# Mutating a nanobody against the bacterial protein KUTG_07430

The starting design is a 121-residue nanobody, and its target is the bacterial UPF0225 protein KUTG_07430.

Target sequence: MPEAGPTSTATMWPMTCPCGLGGRYEDCCGRFHQGGNAPTAELLMRSRYAAFAVGDRAYLLRTWHSTTKPRRLTLDDTEWTGLSIVDRDKGGLFDKEGVVEFDAHYTGGSLHERSRFVRENGKWVYLDAV

Starting nanobody: EVQLVESGGGLVQAGGSLRLSCAASGFTGRIPNYDWYRQAPGKQRVVVASIAGAMFKDYSNSVKGRFTISRDNAKNTVYLQMNSLKPEDTAVYYCAAYGLEDVDDDLYDYWGQGTQVTVSS

Predicted structure:
């Protein structure tokens, strides 16, 4: 019997990736959640947004800078409804740092951040807000 | 010099509400992560709420659904909205900030001096 979530209005699997790039989750951010590394700061930001949306706590911890990650990470039940990239600065394939400015939408509101990303051990990670 | 100053504590009847503020000064351009801790008389200091970046918030089981952490980056202030207060919430409440130092350790960068919350009846 297919399992629908308490608030589901669509098929849980396969689903469109929450990140907004238009592909199926498993072919989009699901690749990174399964062990791949996002190659740019923007893709890291999108994949972290998708991780919040699908509840992938392990991915969020793995992609958080070691000095800034939260001491305890328990995801709440916020219903994320969209992501808008507002601006970018650096963060490309050959950069060592980048900034992504975004609006994250959820049922009941939205939030805004300029997020810094850096490489730690060669991999993009979230550092902090600016 | 970096300082964290809590305010908004006081005496309130059970079932009431308080909003705590933690004003941060001396920071330059960076937004730290924040935790709210509380220390009840004779007890160890324990975390009750956390905020990291704009999207992450977490709460201890004892305050989930009653307390809400938020922040206003323009004012460098973090808040703790405390609703449906119980006598068990009586404690000194502290804010702590971390993630401003480029060192990998478990120590908080800065702590406030605390604000007393007393819930009667």
């Amino acid at each position: 019997m297919p399992e629908a979530g308490p608030t589901s209005t669509a098929t849980m699997w396969p689903m469109t990736c929450p990140c907004g790039l238009g592909g199926r989750y498993e072919d989009c951010c699901g690749r990174f959640h399964q062990g791949g590394n996002a190659p740019t700061a923007e893709l890291l930001m999108r994949s972290r947004y998708a991780a919040f949306a699908v509840g992938d706590r392990a991915y969020l911890l793995r992609t958080w800078h070691s000095t800034t990650k939260p001491r305890r990470l328990t995801l709440d039940d916020t219903e994320w409804t969209g992501l808008s990239i507002v601006d970018r600065d650096k963060g490309g394939l050959f950069d060592k740092e980048g900034v992504v400015e975004f609006d994250a939408h959820y049922t009941g509101g939205s939030l805004h951040e300029r997020s810094r990303f850096v490489r730690e051990n060669g991999k993009w990670v979230y550092l902090d807000a600016v | 010099e970096v300082q964290l100053v809590e305010s908004g504590g006081g005496l309130v009847q059970a079932g009431g509400s308080l909003r705590l503020s933690c004003a941060a000064s001396g920071f330059t351009g960076r937004i730290p992560n924040y935790d709210w801790y509380r220390q009840a008389p004779g007890k160890q200091r324990v975390v009750v709420a956390s905020i990291a970046g704009a999207m992450f918030k977490d709460y201890s089981n004892s305050v989930k659904g009653r307390f809400t952490i938020s922040r206003d980056n323009a004012k460098n202030t973090v808040y703790l909205q405390m609703n449906s207060l119980k006598p068990e919430d009586t404690a000194v409440y502290y804010c702590a900030a971390y993630g401003l130092e480029d060192v990998d350790d478990d120590l908080y960068d800065y702590w406030g001096q605390g604000t007393q919350v007393t819930v009667s009846s």

The binder's CDR2 lies against a largely hydrophobic surface that includes target residues F52, W64, W80 and L111. CDR1 reaches the target's T68 and C-terminal end, while CDR3 meets its loop at P70 and R71. Numbering is sequential along each chain and follows no antibody scheme. All structures and binding effects here come from computation, not measurement.

## Step 1: N33P

The binder's N33, in CDR1, hydrogen-bonds to the backbone of target T68. Changing it to proline strengthens predicted binding, and N33P is carried forward.

P33 rests against target T68 and P70. Nearby, binder R30 trades its salt bridge with target D128 for contacts with T67 and T68, and escapes the like charge of target R116, which now hydrogen-bonds to the backbone of binder G29. The gain may reflect both proline's nonpolar ring and these rearranged contacts.

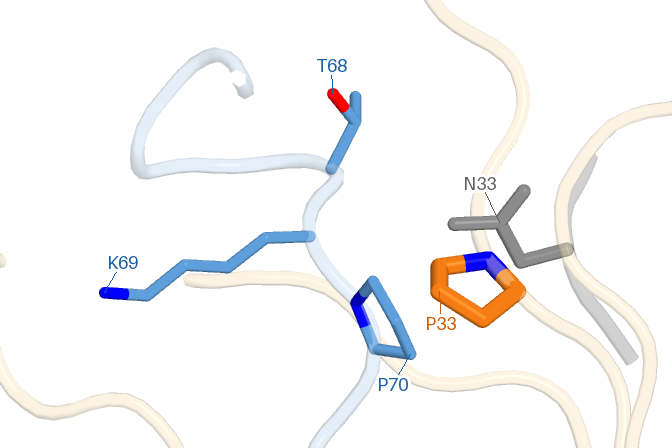
N33P beside target T68, K69 and P70, with the old side chain gray, the new one orange and target residues blue. Dashes in these pictures mark polar contacts in a single prediction; some don't hold up in repeat predictions, and the text doesn't count them.

## Step 2: P33D

Aspartate replaces the binder proline lying against target T68 and P70. With P33D in place, the binder is expected to bind far worse.

No reliable pose emerges. A charged group is probably costly where a nonpolar ring sat snugly.

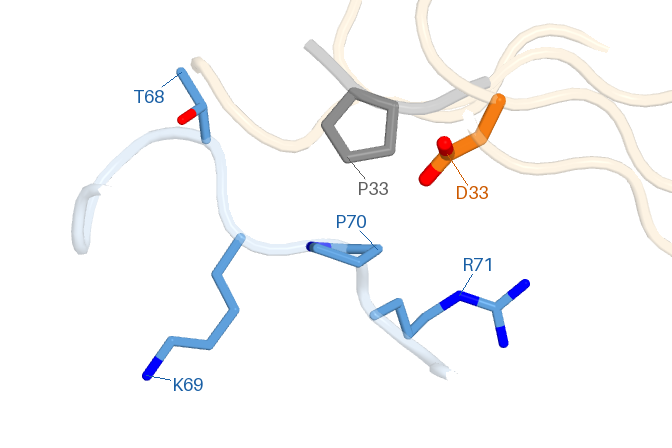
P33D with target T68, K69, P70 and R71.

## Step 3: F56I

In CDR2, binder F56 touches target P70, L73 and T74. The binder bearing isoleucine here is predicted to underperform the running best.

I56 contacts target F52, W64 and L73, and the pose shifts. CDR1 loses contacts with target T67, T68 and R116 while gaining others with A129 and V130. These exchanges alone do not explain the loss.

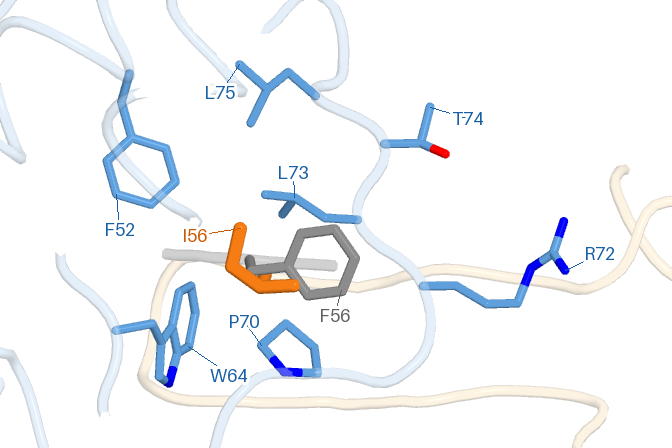
F56I among target F52, W64, P70, L73 and T74.

## Step 4: A52G

This mutation removes the methyl group of binder A52, a CDR2 residue nestled against target W64 and P70. The computed result is a loss relative to the running best.

G52 only grazes target W64 and Y126, although binder F56 gains contact with W64. Glycine probably leaves a gap and loosens the loop.

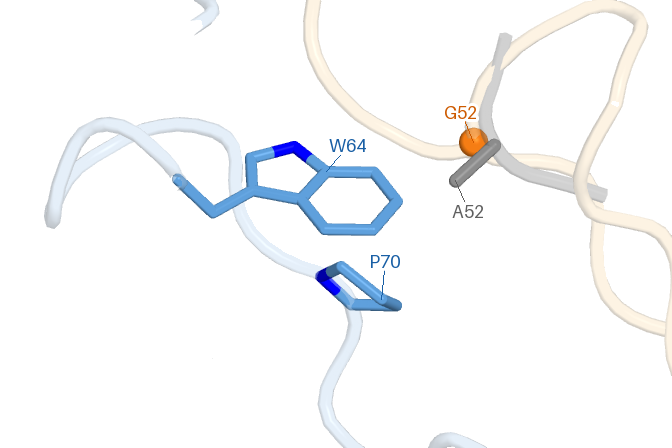
A52G next to target W64 and P70.

## Step 5: M55L

Binder M55 extends from CDR2 into a pocket lined by target Y49, F52, W80, F102 and L111. Substituting leucine weakens modelled binding.

L55 keeps F52, W80 and F102 but misses Y49 and L111, and binder A54 also loses L111. Leucine is hydrophobic too, so its shorter, branched shape is the likely problem.

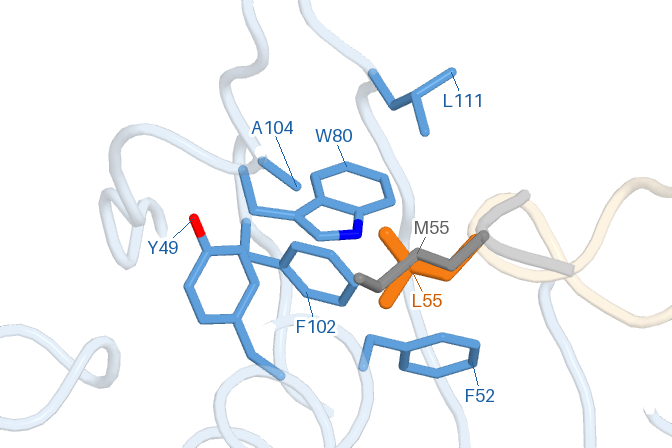
M55L among target Y49, F52, W80, F102 and L111.

## Step 6: D109H

In the running best, D109 of the binder's CDR3 forms a salt bridge with target R71. With histidine in its place, the binder is predicted to bind worse.

H109 finds no lasting target contact, suggesting that the negative charge matters.

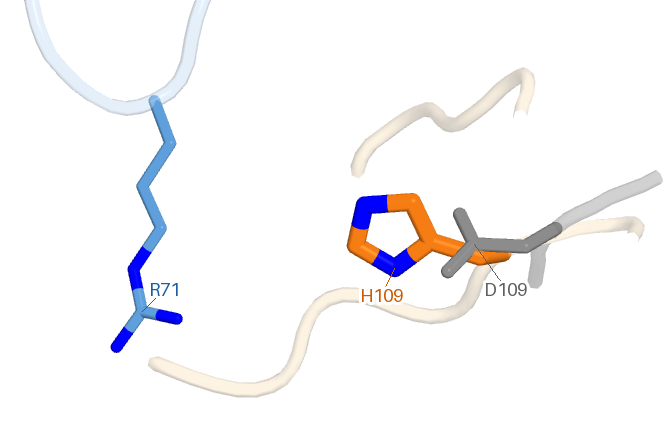
D109H and target R71.

## Step 7: F56M

Methionine replaces binder F56, whose ring meets target P70, L73 and T74. In the prediction, this variant performs much like the running best, and F56 stays.

M56 retains only L73, while binder M55 picks up target A104. A flexible hydrophobic chain can apparently stand in for the ring.

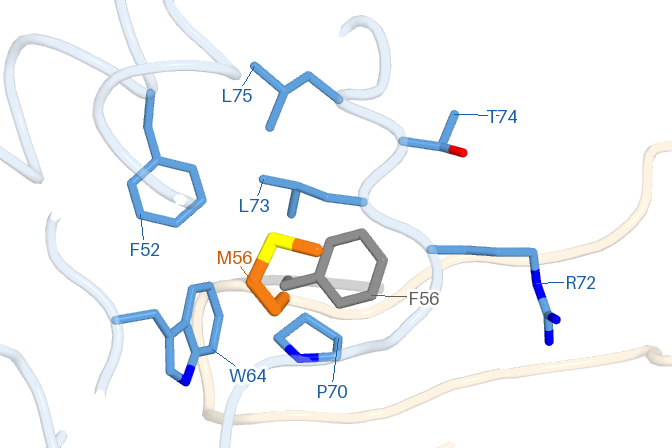
F56M with target residues including P70, L73 and T74.

## Step 8: M55D

Aspartate takes the place of binder M55 among the target's pocket aromatics and L111. The result is a large predicted loss.

The variant cannot be placed with confidence. Burying a carboxylate among nonpolar groups would probably strip away its water with little in return.

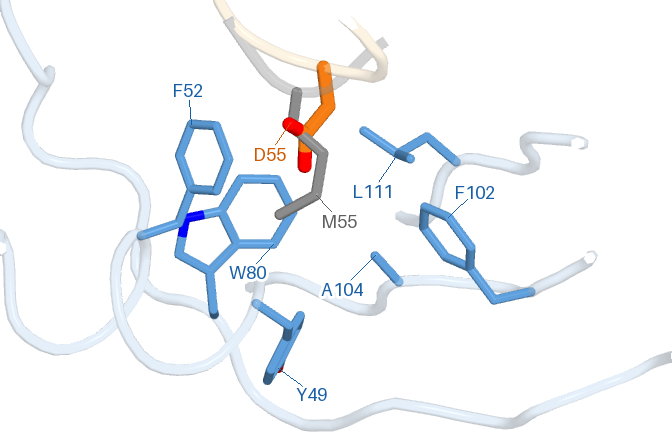
M55D laid onto the earlier design's pose, with target Y49, F52, W80, F102 and L111.

## Step 9: P33R

Binder P33, against target T68 and P70, becomes arginine. The mutation greatly weakens predicted binding.

There is no dependable pose to inspect. Arginine and aspartate both fare badly here, so proline's compact, rigid shape seems to matter more than the sign of any charge.

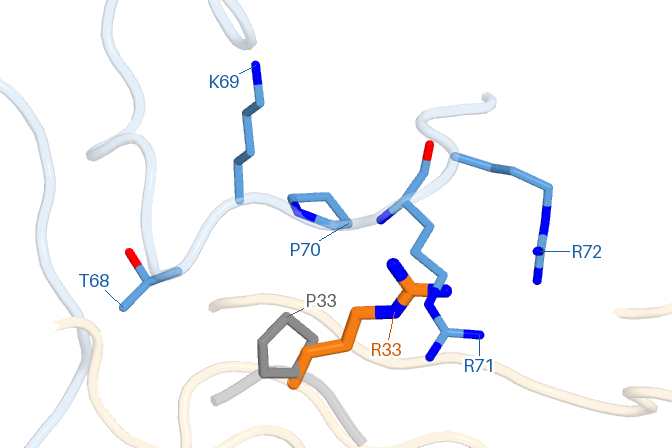
P33R laid onto the earlier design's pose, alongside target T68 through R72.

## Step 10: M55W

Tryptophan replaces binder M55, bringing a ring to target Y49, F52, W80 and F102. With M55W in place, binding is expected to be far worse.

The modelled complex is uncertain. The pocket may be too tight for a broad, rigid indole, despite its aromatic lining.

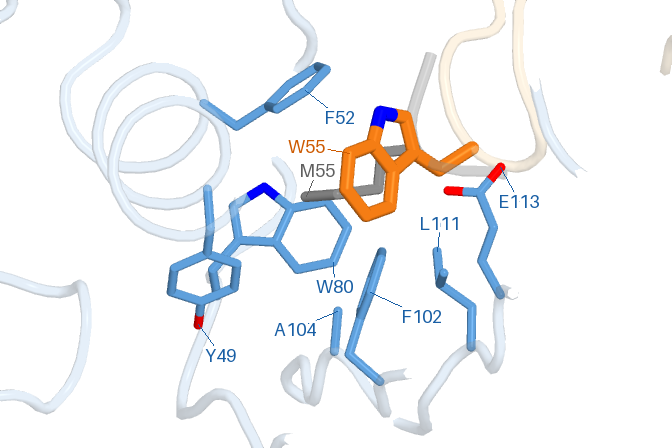
M55W with target Y49, F52, W80, F102, L111 and E113.

## Step 11: M55V

Valine shortens binder residue 55, where methionine spans the target pocket from L111 to Y49. This binder falls far behind the running best in predicted binding.

No convincing arrangement appears. Valine probably cannot reach deep enough, consistent with a need for methionine's length and flexibility.

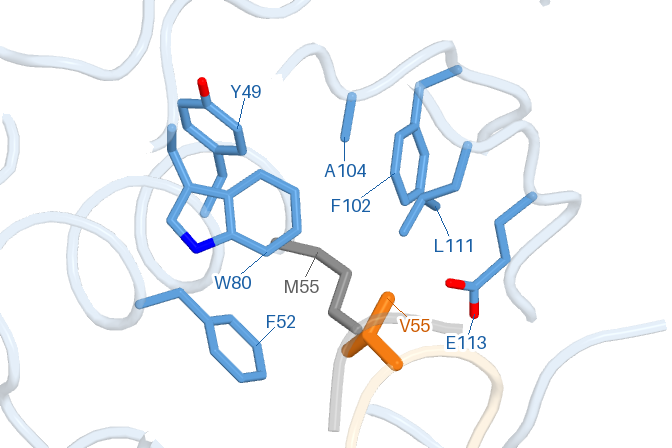
M55V with target Y49, F52, W80, F102 and L111.

## Step 12: F56V

Valine replaces binder F56 at its contact with target P70, L73 and T74. The computed result is rough parity with the running best, which keeps F56.

V56 touches target F52, W64 and L73, and the pose shifts, trading CDR1 contacts at target T67 and T68 for a backbone hydrogen bond with A129. Isoleucine does much the same yet fares worse, a difference the contacts leave unexplained.

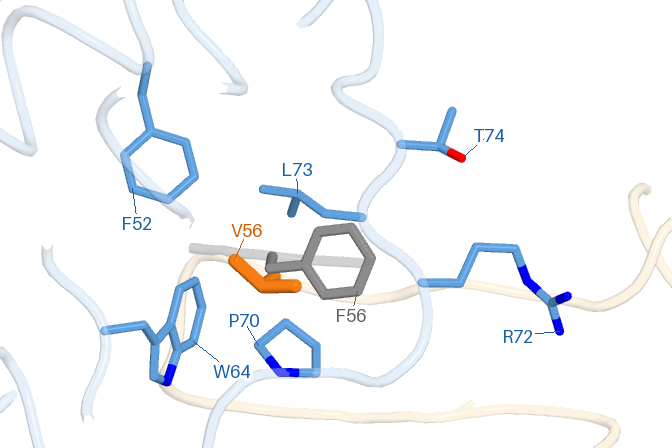
F56V among target F52, W64, P70, L73 and T74.

## Step 13: G53H

Binder G53, in CDR2, just brushes target E113 and Y126. Histidine here sharply weakens predicted binding.

No well-defined pose results. There may be no room for a large side chain, or the loop may need a backbone shape that glycine allows.

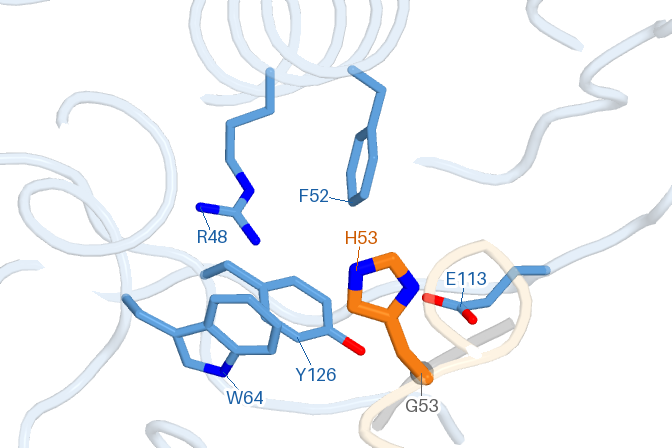
G53H with target R48, F52, W64, E113 and Y126.

## Step 14: D109G

Glycine removes the side chain of binder D109, the salt-bridge partner of target R71. With D109G in place, the binder is modelled to bind far worse.

Its position on the target is unresolved. Both replacements at 109 remove the charge, and glycine may additionally make CDR3 too flexible.

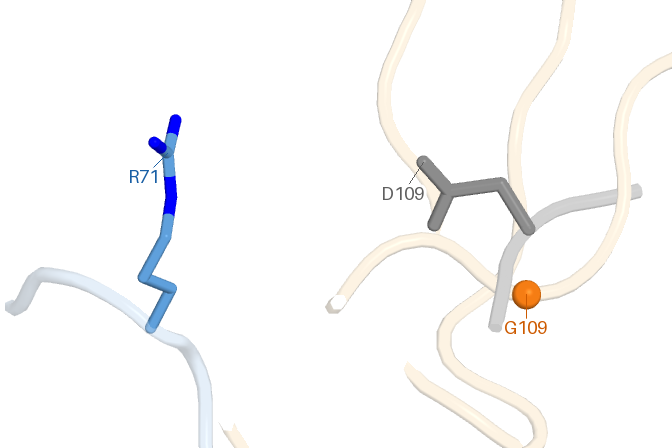
D109G and target R71.

## Step 15: L100R

Binder L100, in CDR3, leans on target T67. The binder bearing arginine here is predicted to outperform the running best by a wide margin, and L100R is kept.

R100 still rests against T67 and adds a backbone-to-backbone hydrogen bond with it. No new salt bridge appears, so the benefit may come from a better-seated loop, though the contacts do not show why arginine produces it.

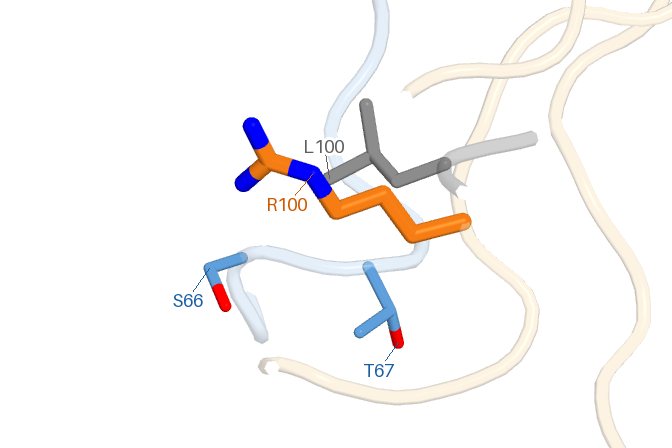
L100R beside target S66 and T67.

## The final design: N33P/L100R

The overall best carries N33P/L100R. Its interface is confidently modelled, and its predicted binding is far better than the starting design's.

Final sequence: EVQLVESGGGLVQAGGSLRLSCAASGFTGRIPPYDWYRQAPGKQRVVVASIAGAMFKDYSNSVKGRFTISRDNAKNTVYLQMNSLKPEDTAVYYCAAYGREDVDDDLYDYWGQGTQVTVSS

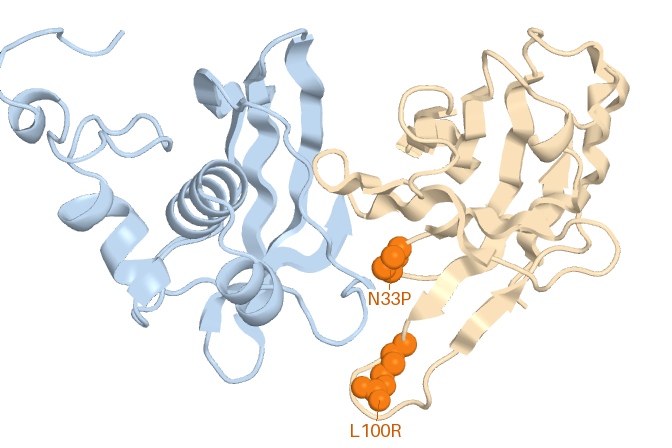
The final complex, with the target pale blue, the binder pale orange and the N33P/L100R side chains as orange spheres.

## What this target wants from a binder

In CDR2, the predictions favor methionine at binder position 55, reaching into the target's aromatic pocket, with small A52 and G53 nearby. Position 56 is more tolerant: phenylalanine, methionine and valine fare similarly, though isoleucine does worse.

Along the target loop from T67 to R71, they favor proline at binder position 33, arginine at 100 with its backbone bonded to T67, and aspartate at 109 to pair with R71.

They argue against charge at binder position 33, branched, bulky or acidic replacements at 55, a large side chain at 53, and losing the methyl at 52 or the acid at 109.